The target was an ArnR1-like winged helix-turn-helix domain-containing protein, possibly a single domain of it. The site lay across its loops and the neighbouring helices and strands, and the binder was a nanobody.

Target sequence: MDWDKYGFVSASKYRKKVVLALQKKPKTPKEIEEEVGYHLSHVSNTLGELSDEGIVRCLTEKRSKGRVYGLTKLGEEIAQQLVK

Starting nanobody: QVQLVETGGGLVQPGGSLRLSCTASGFEKIDPFPTWYRQAPGKQRELVAVIMIDSNGTNYTDSVRGRFTISRDNTKNMVYLQMNSLKPEDTAVYYCNVGSSDSWGQGTQVTVSS

Computed backbone of the complex, before any changes:
Amino acid sequence: MDWDKYGFVSASKYRKKVVLALQKKPKTPKEIEEEVGYHLSHVSNTLGELSDEGIVRCLTEKRSKGRVYGLTKLGEEIAQQLVK
Amino acid sequence: QVQLVETGGGLVQPGGSLRLSCTASGFEKIDPFPTWYRQAPGKQRELVAVIMIDSNGTNYTDSVRGRFTISRDNTKNMVYLQMNSLKPEDTAVYYCNVGSSDSWGQGTQVTVSS
């Protein structure tokens, strides 16, 4: 477990909610927005932050419409710790 | 090293069904979501379906939702795509991938034509 990255996620309500939303299945930013209720721009920015840290990854080709994100292995470990 | 072999493509009439198979070794070592993509001539490769290994949660591109089903057999390192109610617009070469690899197999051709 990377506790620095766990702390990065757990320190933000946005990052926590996005990570937990992706624990169930890969999702588009719109699907995350509908589940967690944050503006799409906040969801997209949060996904960018999480991607930069290796917690999520975009599964769609560059410039594809309807981008789908999934948790990496690190992201799954963090999500499991968050729900303890 | 991820190795990917796609099979099961063919020529079918509209409304028909096909089941694609992917043998993938090492995909659980990279990231937890085996994925099917497709590419029609002159178009960009696009996501079709994805499955998370741990939760078996799935997602699909809108044009195939309700018609295609991704599944896996982790005892055989196999990933499947059941394609029902096929349409001419589904004509493409289908590829499987584990999402983090820039290595691609040759794919399997699916042609939907009367």

Residues were numbered sequentially along each chain, not by an antibody scheme, and every substitution was in the binder. All structures and outcomes here were computed, and none was measured.

Round 1 paired Phe33→Tyr in CDR1 with Ser100→Asn in CDR3, and the design ranked better. Phe33 had rested against target Leu59, Gly70 and Leu71. Tyrosine kept that seat, reached target Pro26 and hydrogen-bonded to the Leu71 backbone, plausibly through its added hydroxyl. Asn100, like the serine, only grazed the target, and binder Pro32 lost its packing against target Glu76. The tyrosine offered the likelier explanation, though it was not tested alone. Both substitutions were carried forward.

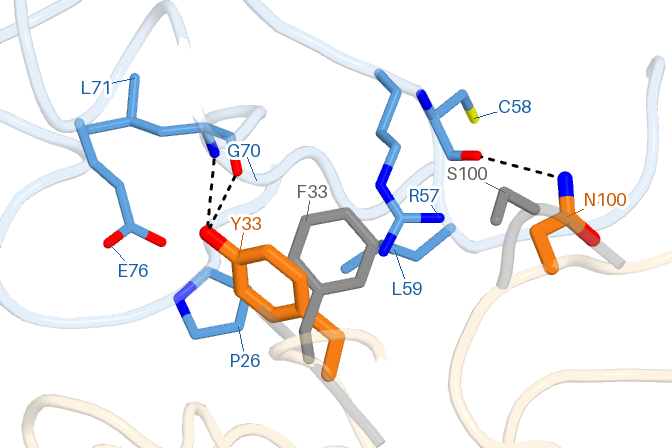
Phe33→Tyr and Ser100→Asn near target Pro26, Arg57, Leu59 and Leu71, with old side chains in gray, new ones in orange and target residues in blue. Dashes in these pictures mark polar contacts in a single prediction; the text counts only contacts that most of the models share.

In round 2, Tyr33→Val with Ser55→Ile ranked far worse than the running best. The variant could not be placed reliably on the target. Valine lacked the reach and hydroxyl of the tyrosine, while isoleucine replaced a small polar CDR2 residue that had hydrogen-bonded to the backbone of target Lys24. Either loss could have mattered.

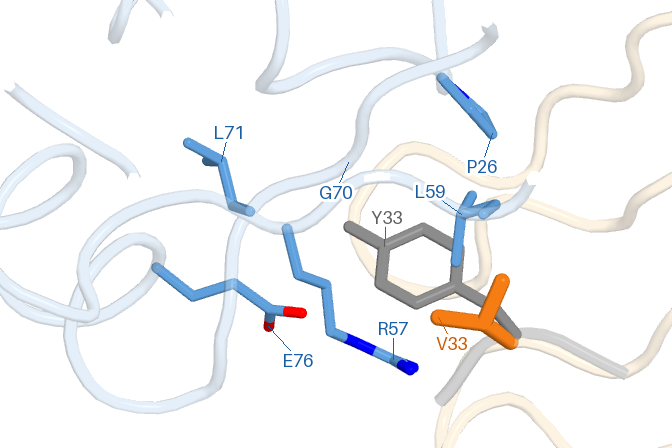
Tyr33→Val, laid onto the earlier design's pose, beside target Pro26, Leu59, Gly70 and Leu71.

Round 3, Tyr33→His with Asn59→Pro, was predicted to be strongly deleterious. No dependable binding mode emerged. Histidine offered a shorter, more polar ring to a largely nonpolar patch. Binder Asn59, in CDR2, had hydrogen-bonded to target Glu31 and the Pro26 backbone, and proline had no donor with which to do the same.

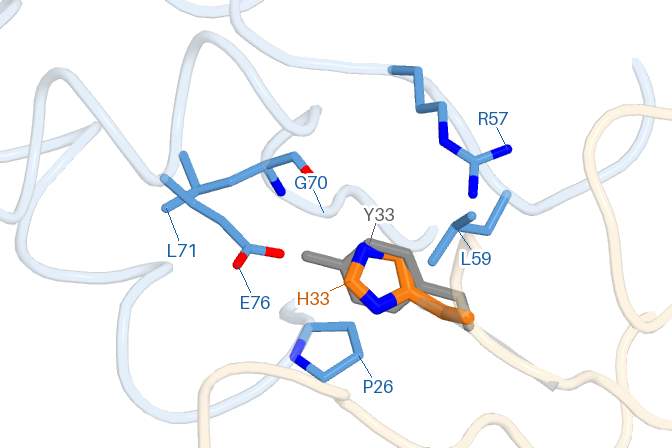
Tyr33→His, superimposed on the earlier design's pose, with target Pro26, Leu59 and Leu71.

Round 4 combined Tyr33→His, Asp54→Tyr and Thr58→Gly, and ranked far worse. Its placement was uncertain. Replacing binder Asp54 removed a negative charge from beside target Glu76, and binder Thr58 had only brushed target Lys25. The histidine shared with round 3 was a natural suspect, although glycine might also have loosened CDR2.

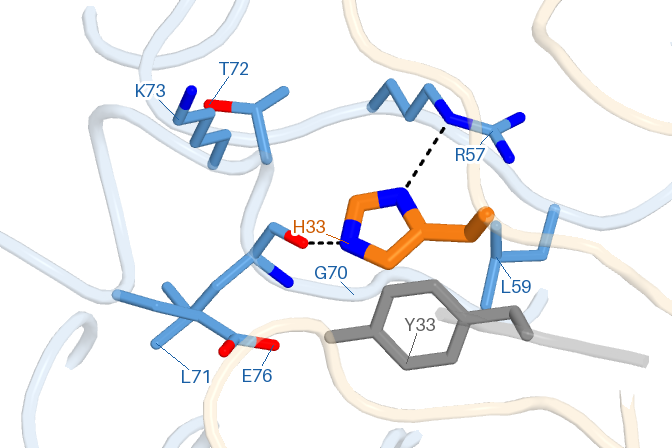
Tyr33→His among target Leu59, Gly70, Leu71 and Thr72.

Tyr33→Ser and Asn100→Asp, in round 5, were together predicted to be highly deleterious. The complex had no trustworthy geometry. Serine retained a hydroxyl but not the ring that had covered target Leu59 and Gly70. An aspartate near target Arg57 might have seemed complementary, but it did not rescue the variant.

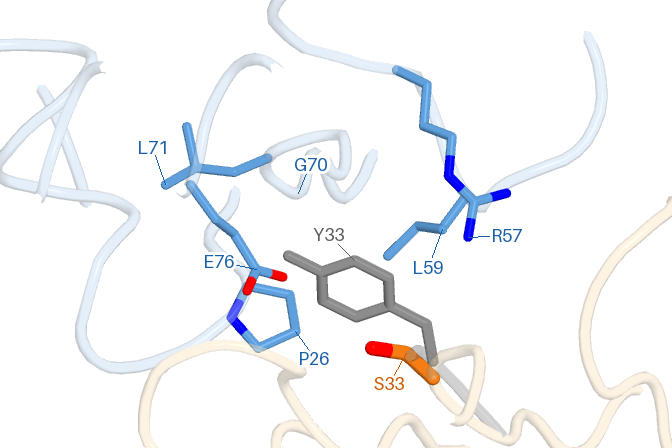
Tyr33→Ser, overlaid on the earlier design's pose, near target Pro26, Leu59 and Gly70.

Round 6 introduced Tyr33→Trp and Asn59→Tyr, which ranked far worse. Tryptophan kept the hydrogen bond to the target Leu71 backbone, but left Pro26 for target Arg57 and Thr72. Binder Tyr59 lay against target Pro26 and Val68 without the asparagine's hydrogen bonds. Binder Asp31 gave up its salt bridge to target Arg57, meeting Thr72 and the Lys73 backbone instead. The larger rings apparently bought packing at the expense of well-matched polar contacts.

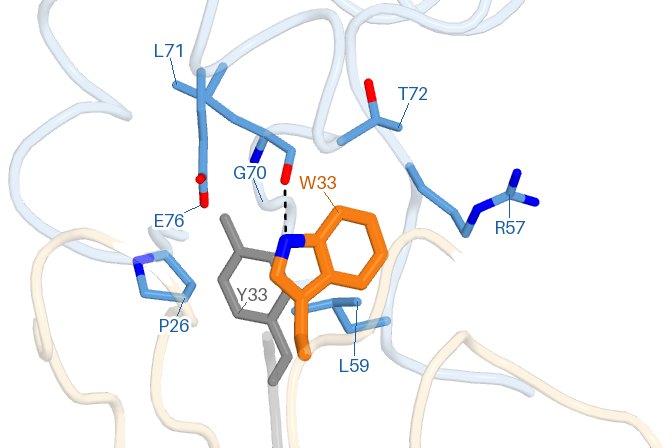
Tyr33→Trp beside target Arg57, Leu59, Leu71 and Thr72.

In round 7, Asn59→Asp with Asn100→Gln ranked far worse. No reliable complex was obtained. Aspartate had the shape of asparagine but lacked its amide donor, and it would have put a negative charge beside target Glu31. Glutamine lengthened a CDR3 residue that had made only glancing contact, so position 59 seemed the likelier cause.

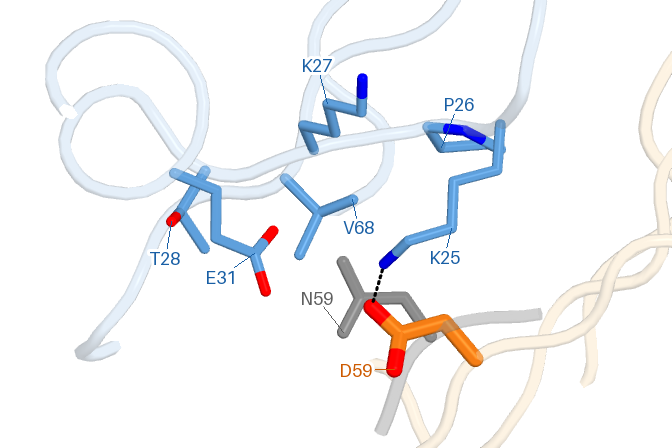
Asn59→Asp near target Pro26, Thr28 and Glu31.

Round 8 brought Asp31→Glu and Asn59→Ser, a pair predicted to be strongly deleterious. The binding mode was unresolved. Glutamate preserved the CDR1 charge that had paired with target Arg57, though on a longer arm, and serine may have been too short to link target Pro26 and Glu31. Even conservative chemistry did not guarantee a fit.

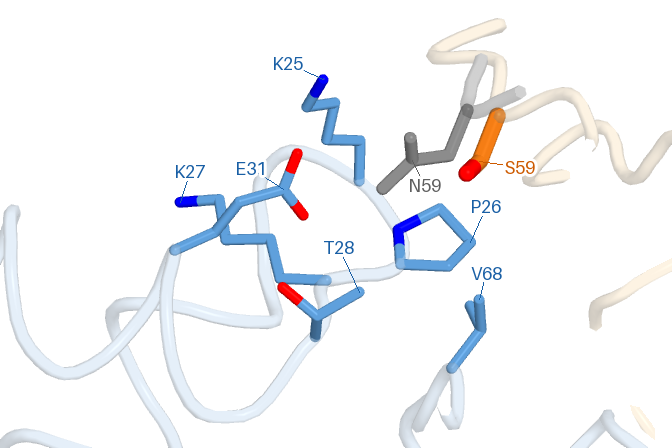
Asn59→Ser with target Pro26, Lys27 and Glu31.

With Ser55→Thr and Gly99→Ala, round 9 ranked far better. Threonine preserved the hydrogen bond to the target Lys24 backbone and also packed against that residue, as suited a serine with an added methyl group. Gly99 had skimmed target Arg57, whereas Ala99 made no lasting contact, so any benefit from it was probably indirect, perhaps a stiffer CDR3. Binder Arg65 gained a salt bridge to target Glu31. The contributions could not be separated, and both substitutions joined the running best, in which binder Asn100 hydrogen-bonded to target Arg57.

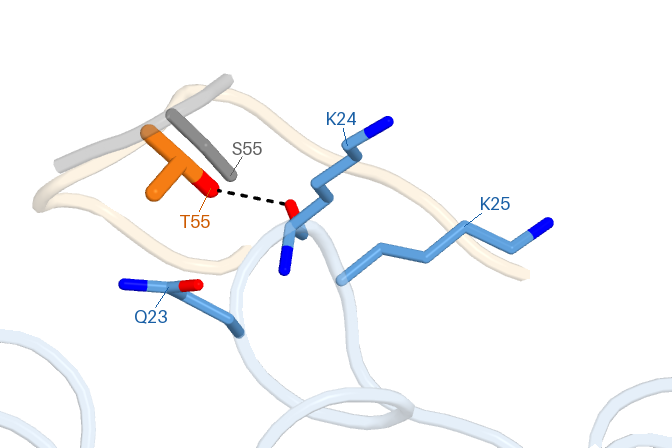
Ser55→Thr beside target Gln23, Lys24 and Lys25.

Round 10, Gly57→Ile with Asn100→Leu, ranked far worse. The nanobody found no well-defined position on the target. Binder Gly57, in CDR2, had sat at the edge of the target's Lys24–Pro26 loop, where a branched side chain might have crowded the surface or strained the binder's backbone. Leucine could not reproduce the asparagine's hydrogen bond to target Arg57.

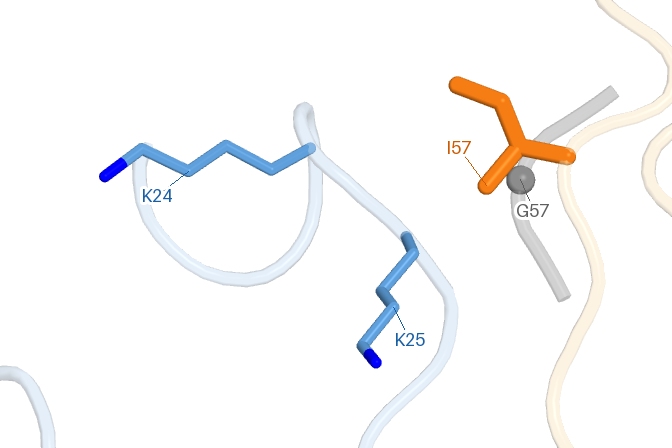
Gly57→Ile next to target Lys24 and Lys25.

The round 11 substitutions, Glu28→Thr, Pro34→Met and Asp54→Arg, were predicted to be beneficial. Asp54 had pressed against the like-charged target Glu76. Arginine turned that encounter into a salt bridge and also hydrogen-bonded to the target Gln23 backbone. Binder Pro32 gained packing on target Thr72 and Glu76, binder Met52 exchanged target Pro26 for Gln23, and the binder Arg65 salt bridge disappeared. Binder positions 28 and 34, in CDR1, made no sustained contact before or after. Charge reversal was thus the most evident explanation, though it was not isolated. All three were carried forward.

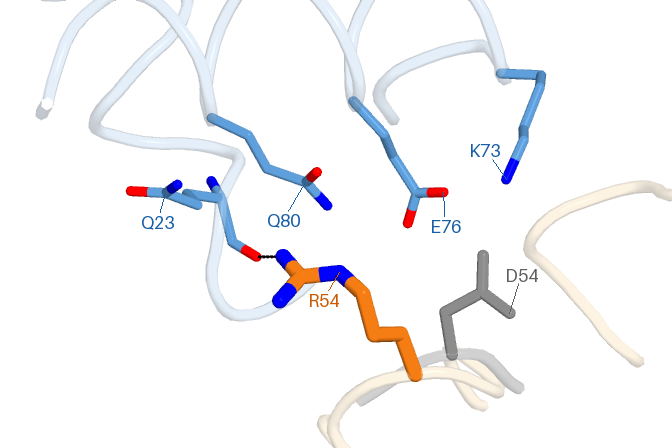
Asp54→Arg with target Gln23, Lys73, Glu76 and Gln80.

In round 12, Pro32→Glu with Val50→Gln was predicted to be highly deleterious. The variant could not be docked with confidence. Glutamate would have placed an acid where proline had packed against target Thr72 and Glu76. Glutamine put a polar group where valine, in CDR2, had met nonpolar target Pro26 and Leu59. Both looked like chemical mismatches.

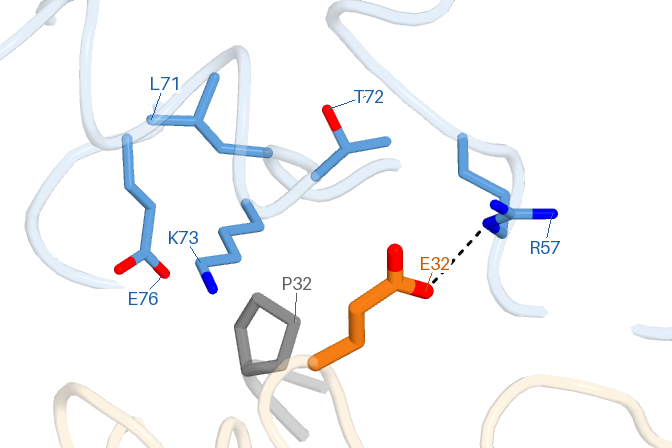
Pro32→Glu near target Thr72, Lys73 and Glu76.

Gly57→Pro and Asn59→His made up round 13 and ranked far worse. Proline packed against target Lys24 and Lys25. Histidine kept the contacts with target Pro26 and reached Val68, but lost the hydrogen bond to target Glu31. Binder Met52 moved from target Gln23 back to Pro26, and binder Arg54 and Thr55 lost their hydrogen bonds to the target backbone. This suggested that CDR2 had shifted to accommodate the new rings.

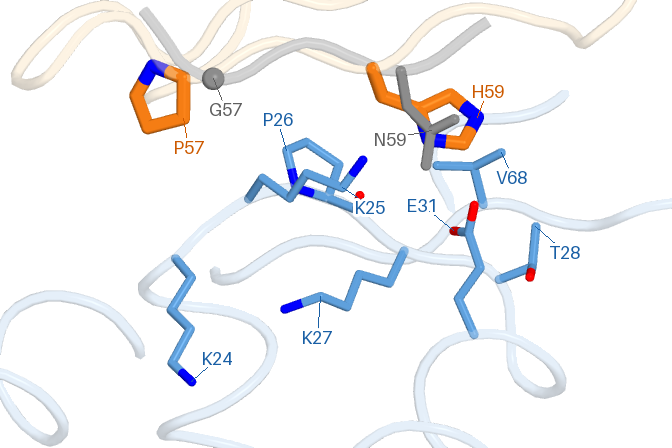
Asn59→His and Gly57→Pro along target Lys24, Lys25, Pro26, Glu31 and Val68.

Round 14 joined Val50→Ser, Arg54→Leu and Asn100→Arg, and the design ranked far worse. No credible arrangement was found. Serine reduced the nonpolar surface offered to target Pro26 and Leu59, leucine removed the charge paired with target Glu76, and Arg100 would have faced the like-charged target Arg57. Any of these could have contributed.

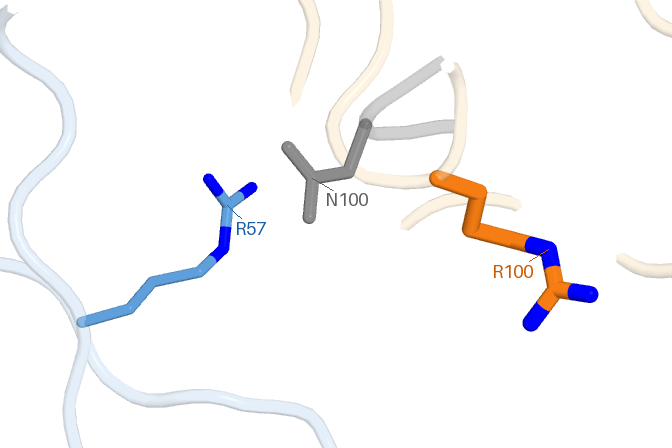
Asn100→Arg, placed on the earlier design's pose, beside target Arg57.

Round 15 tested Pro32→Asn, Met52→Ala and Gly57→Asn, predicted together to be strongly deleterious. Asn32 hydrogen-bonded to target Glu76 and the Leu71 backbone, and Asn57 to the target Lys24 backbone. However, Ala52 only brushed target Pro26, where methionine had lain against Gln23, Lys25 and Glu76. Binder Tyr33 also lost packing on target Leu71, as did binder Thr55 on Lys24. The added hydrogen bonds apparently did not make up for the looser fit.

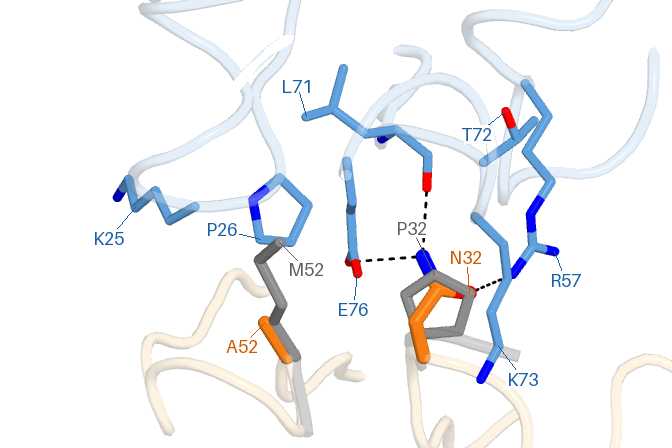
Pro32→Asn and Met52→Ala among target Lys25, Pro26, Leu71, Lys73 and Glu76.

In round 16, Ile53→Leu with Gly57→Asn ranked far worse. Neither residue at binder position 53 held a contact with the target. Asn57 again bonded to the target Lys24 backbone and packed on Lys25, while binder Thr55 and Met52 lost their packing on those respective lysines. The salt bridge from framework Arg45 to target Glu61 also went. The asparagine seemed to displace its neighbours, although an internal effect of Leu53 remained possible.

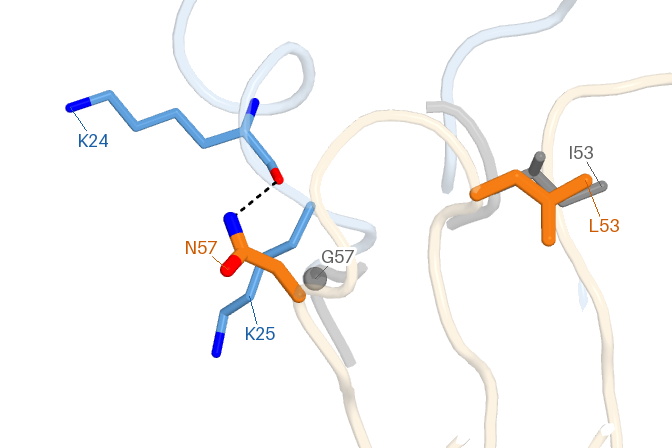
Gly57→Asn and Ile53→Leu with target Lys24 and Lys25.

Round 17 combined Tyr33→Phe, Arg54→Pro and Gly57→Asn, and was predicted to be highly deleterious. Phenylalanine retained only the packing on target Leu59, and proline made no persistent contact in place of the arginine's. Asn57 engaged target Lys24 and Lys25 as before, while binder Thr55 lost its hydrogen bond. Binder Pro32 and Met52 both left target Glu76, the methionine gaining Pro26. The binder thus appeared to lose its hold on that helix.

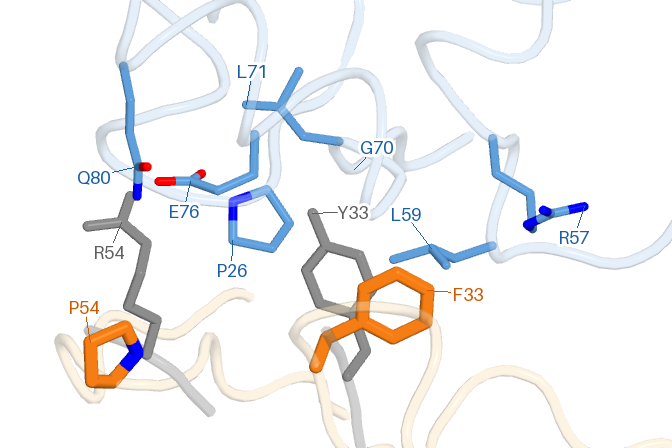
Tyr33→Phe and Arg54→Pro near target Pro26, Leu59, Leu71 and Glu76.

Thr55→His, Gly57→Pro and Thr58→Ala, in round 18, ranked far worse. Histidine abandoned target Lys24 and merely grazed Glu76. Proline packed on target Lys25, and Ala58 stayed as peripheral as the threonine had been. Binder Arg54 and Met52 lost target Gln23, with Met52 returning to Pro26, and binder Pro32 lost target Thr72. As in round 13, a proline at binder position 57 accompanied an apparent shift of CDR2.

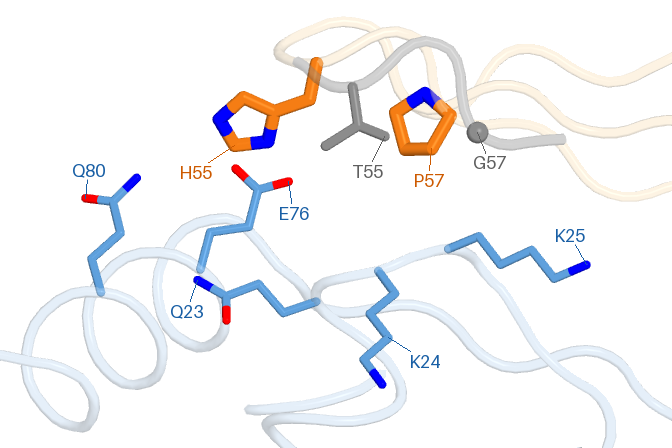
Gly57→Pro and Thr55→His beside target Gln23, Lys24, Lys25 and Glu76.

The overall best was the round 11 design, which ranked far better than the start and had a confidently predicted interface. It carried Glu28→Thr, Phe33→Tyr, Pro34→Met, Asp54→Arg, Ser55→Thr, Gly99→Ala and Ser100→Asn.

Final nanobody: QVQLVETGGGLVQPGGSLRLSCTASGFTKIDPYMTWYRQAPGKQRELVAVIMIRTNGTNYTDSVRGRFTISRDNTKNMVYLQMNSLKPEDTAVYYCNVANSDSWGQGTQVTVSS

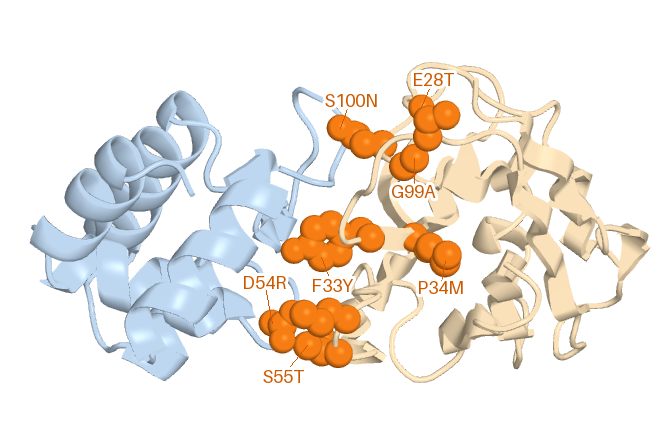
The whole final complex, with the target in pale blue, the binder in pale orange and side chains that differ from the start as orange spheres.

Because substitutions always came in groups, the preferences at individual positions remained inferences. The predictions favored a nonpolar centre, with binder Tyr33 covering target Pro26, Leu59 and Gly70 and bonding to the Leu71 backbone, flanked by binder Pro32, Val50 and Met52. Around it they favored matched polar partners: binder Arg54 for target Glu76, Asp31 and Asn100 for target Arg57, a small hydroxyl-bearing Thr55 for target Lys24, and the amide of Asn59 for target Glu31 and the Pro26 backbone. The framework contributed through binder Tyr37, Arg45 and Leu47, which met the target's Leu59–Glu61 loop.

The predictions disfavored designs that replaced binder Tyr33 or Asn59, put any tested residue in place of binder Gly57, shrank or polarized the nonpolar contacts, or set like charges against target Glu31, Arg57 or Glu76. New contacts were not predicted to pay when established ones were lost alongside them.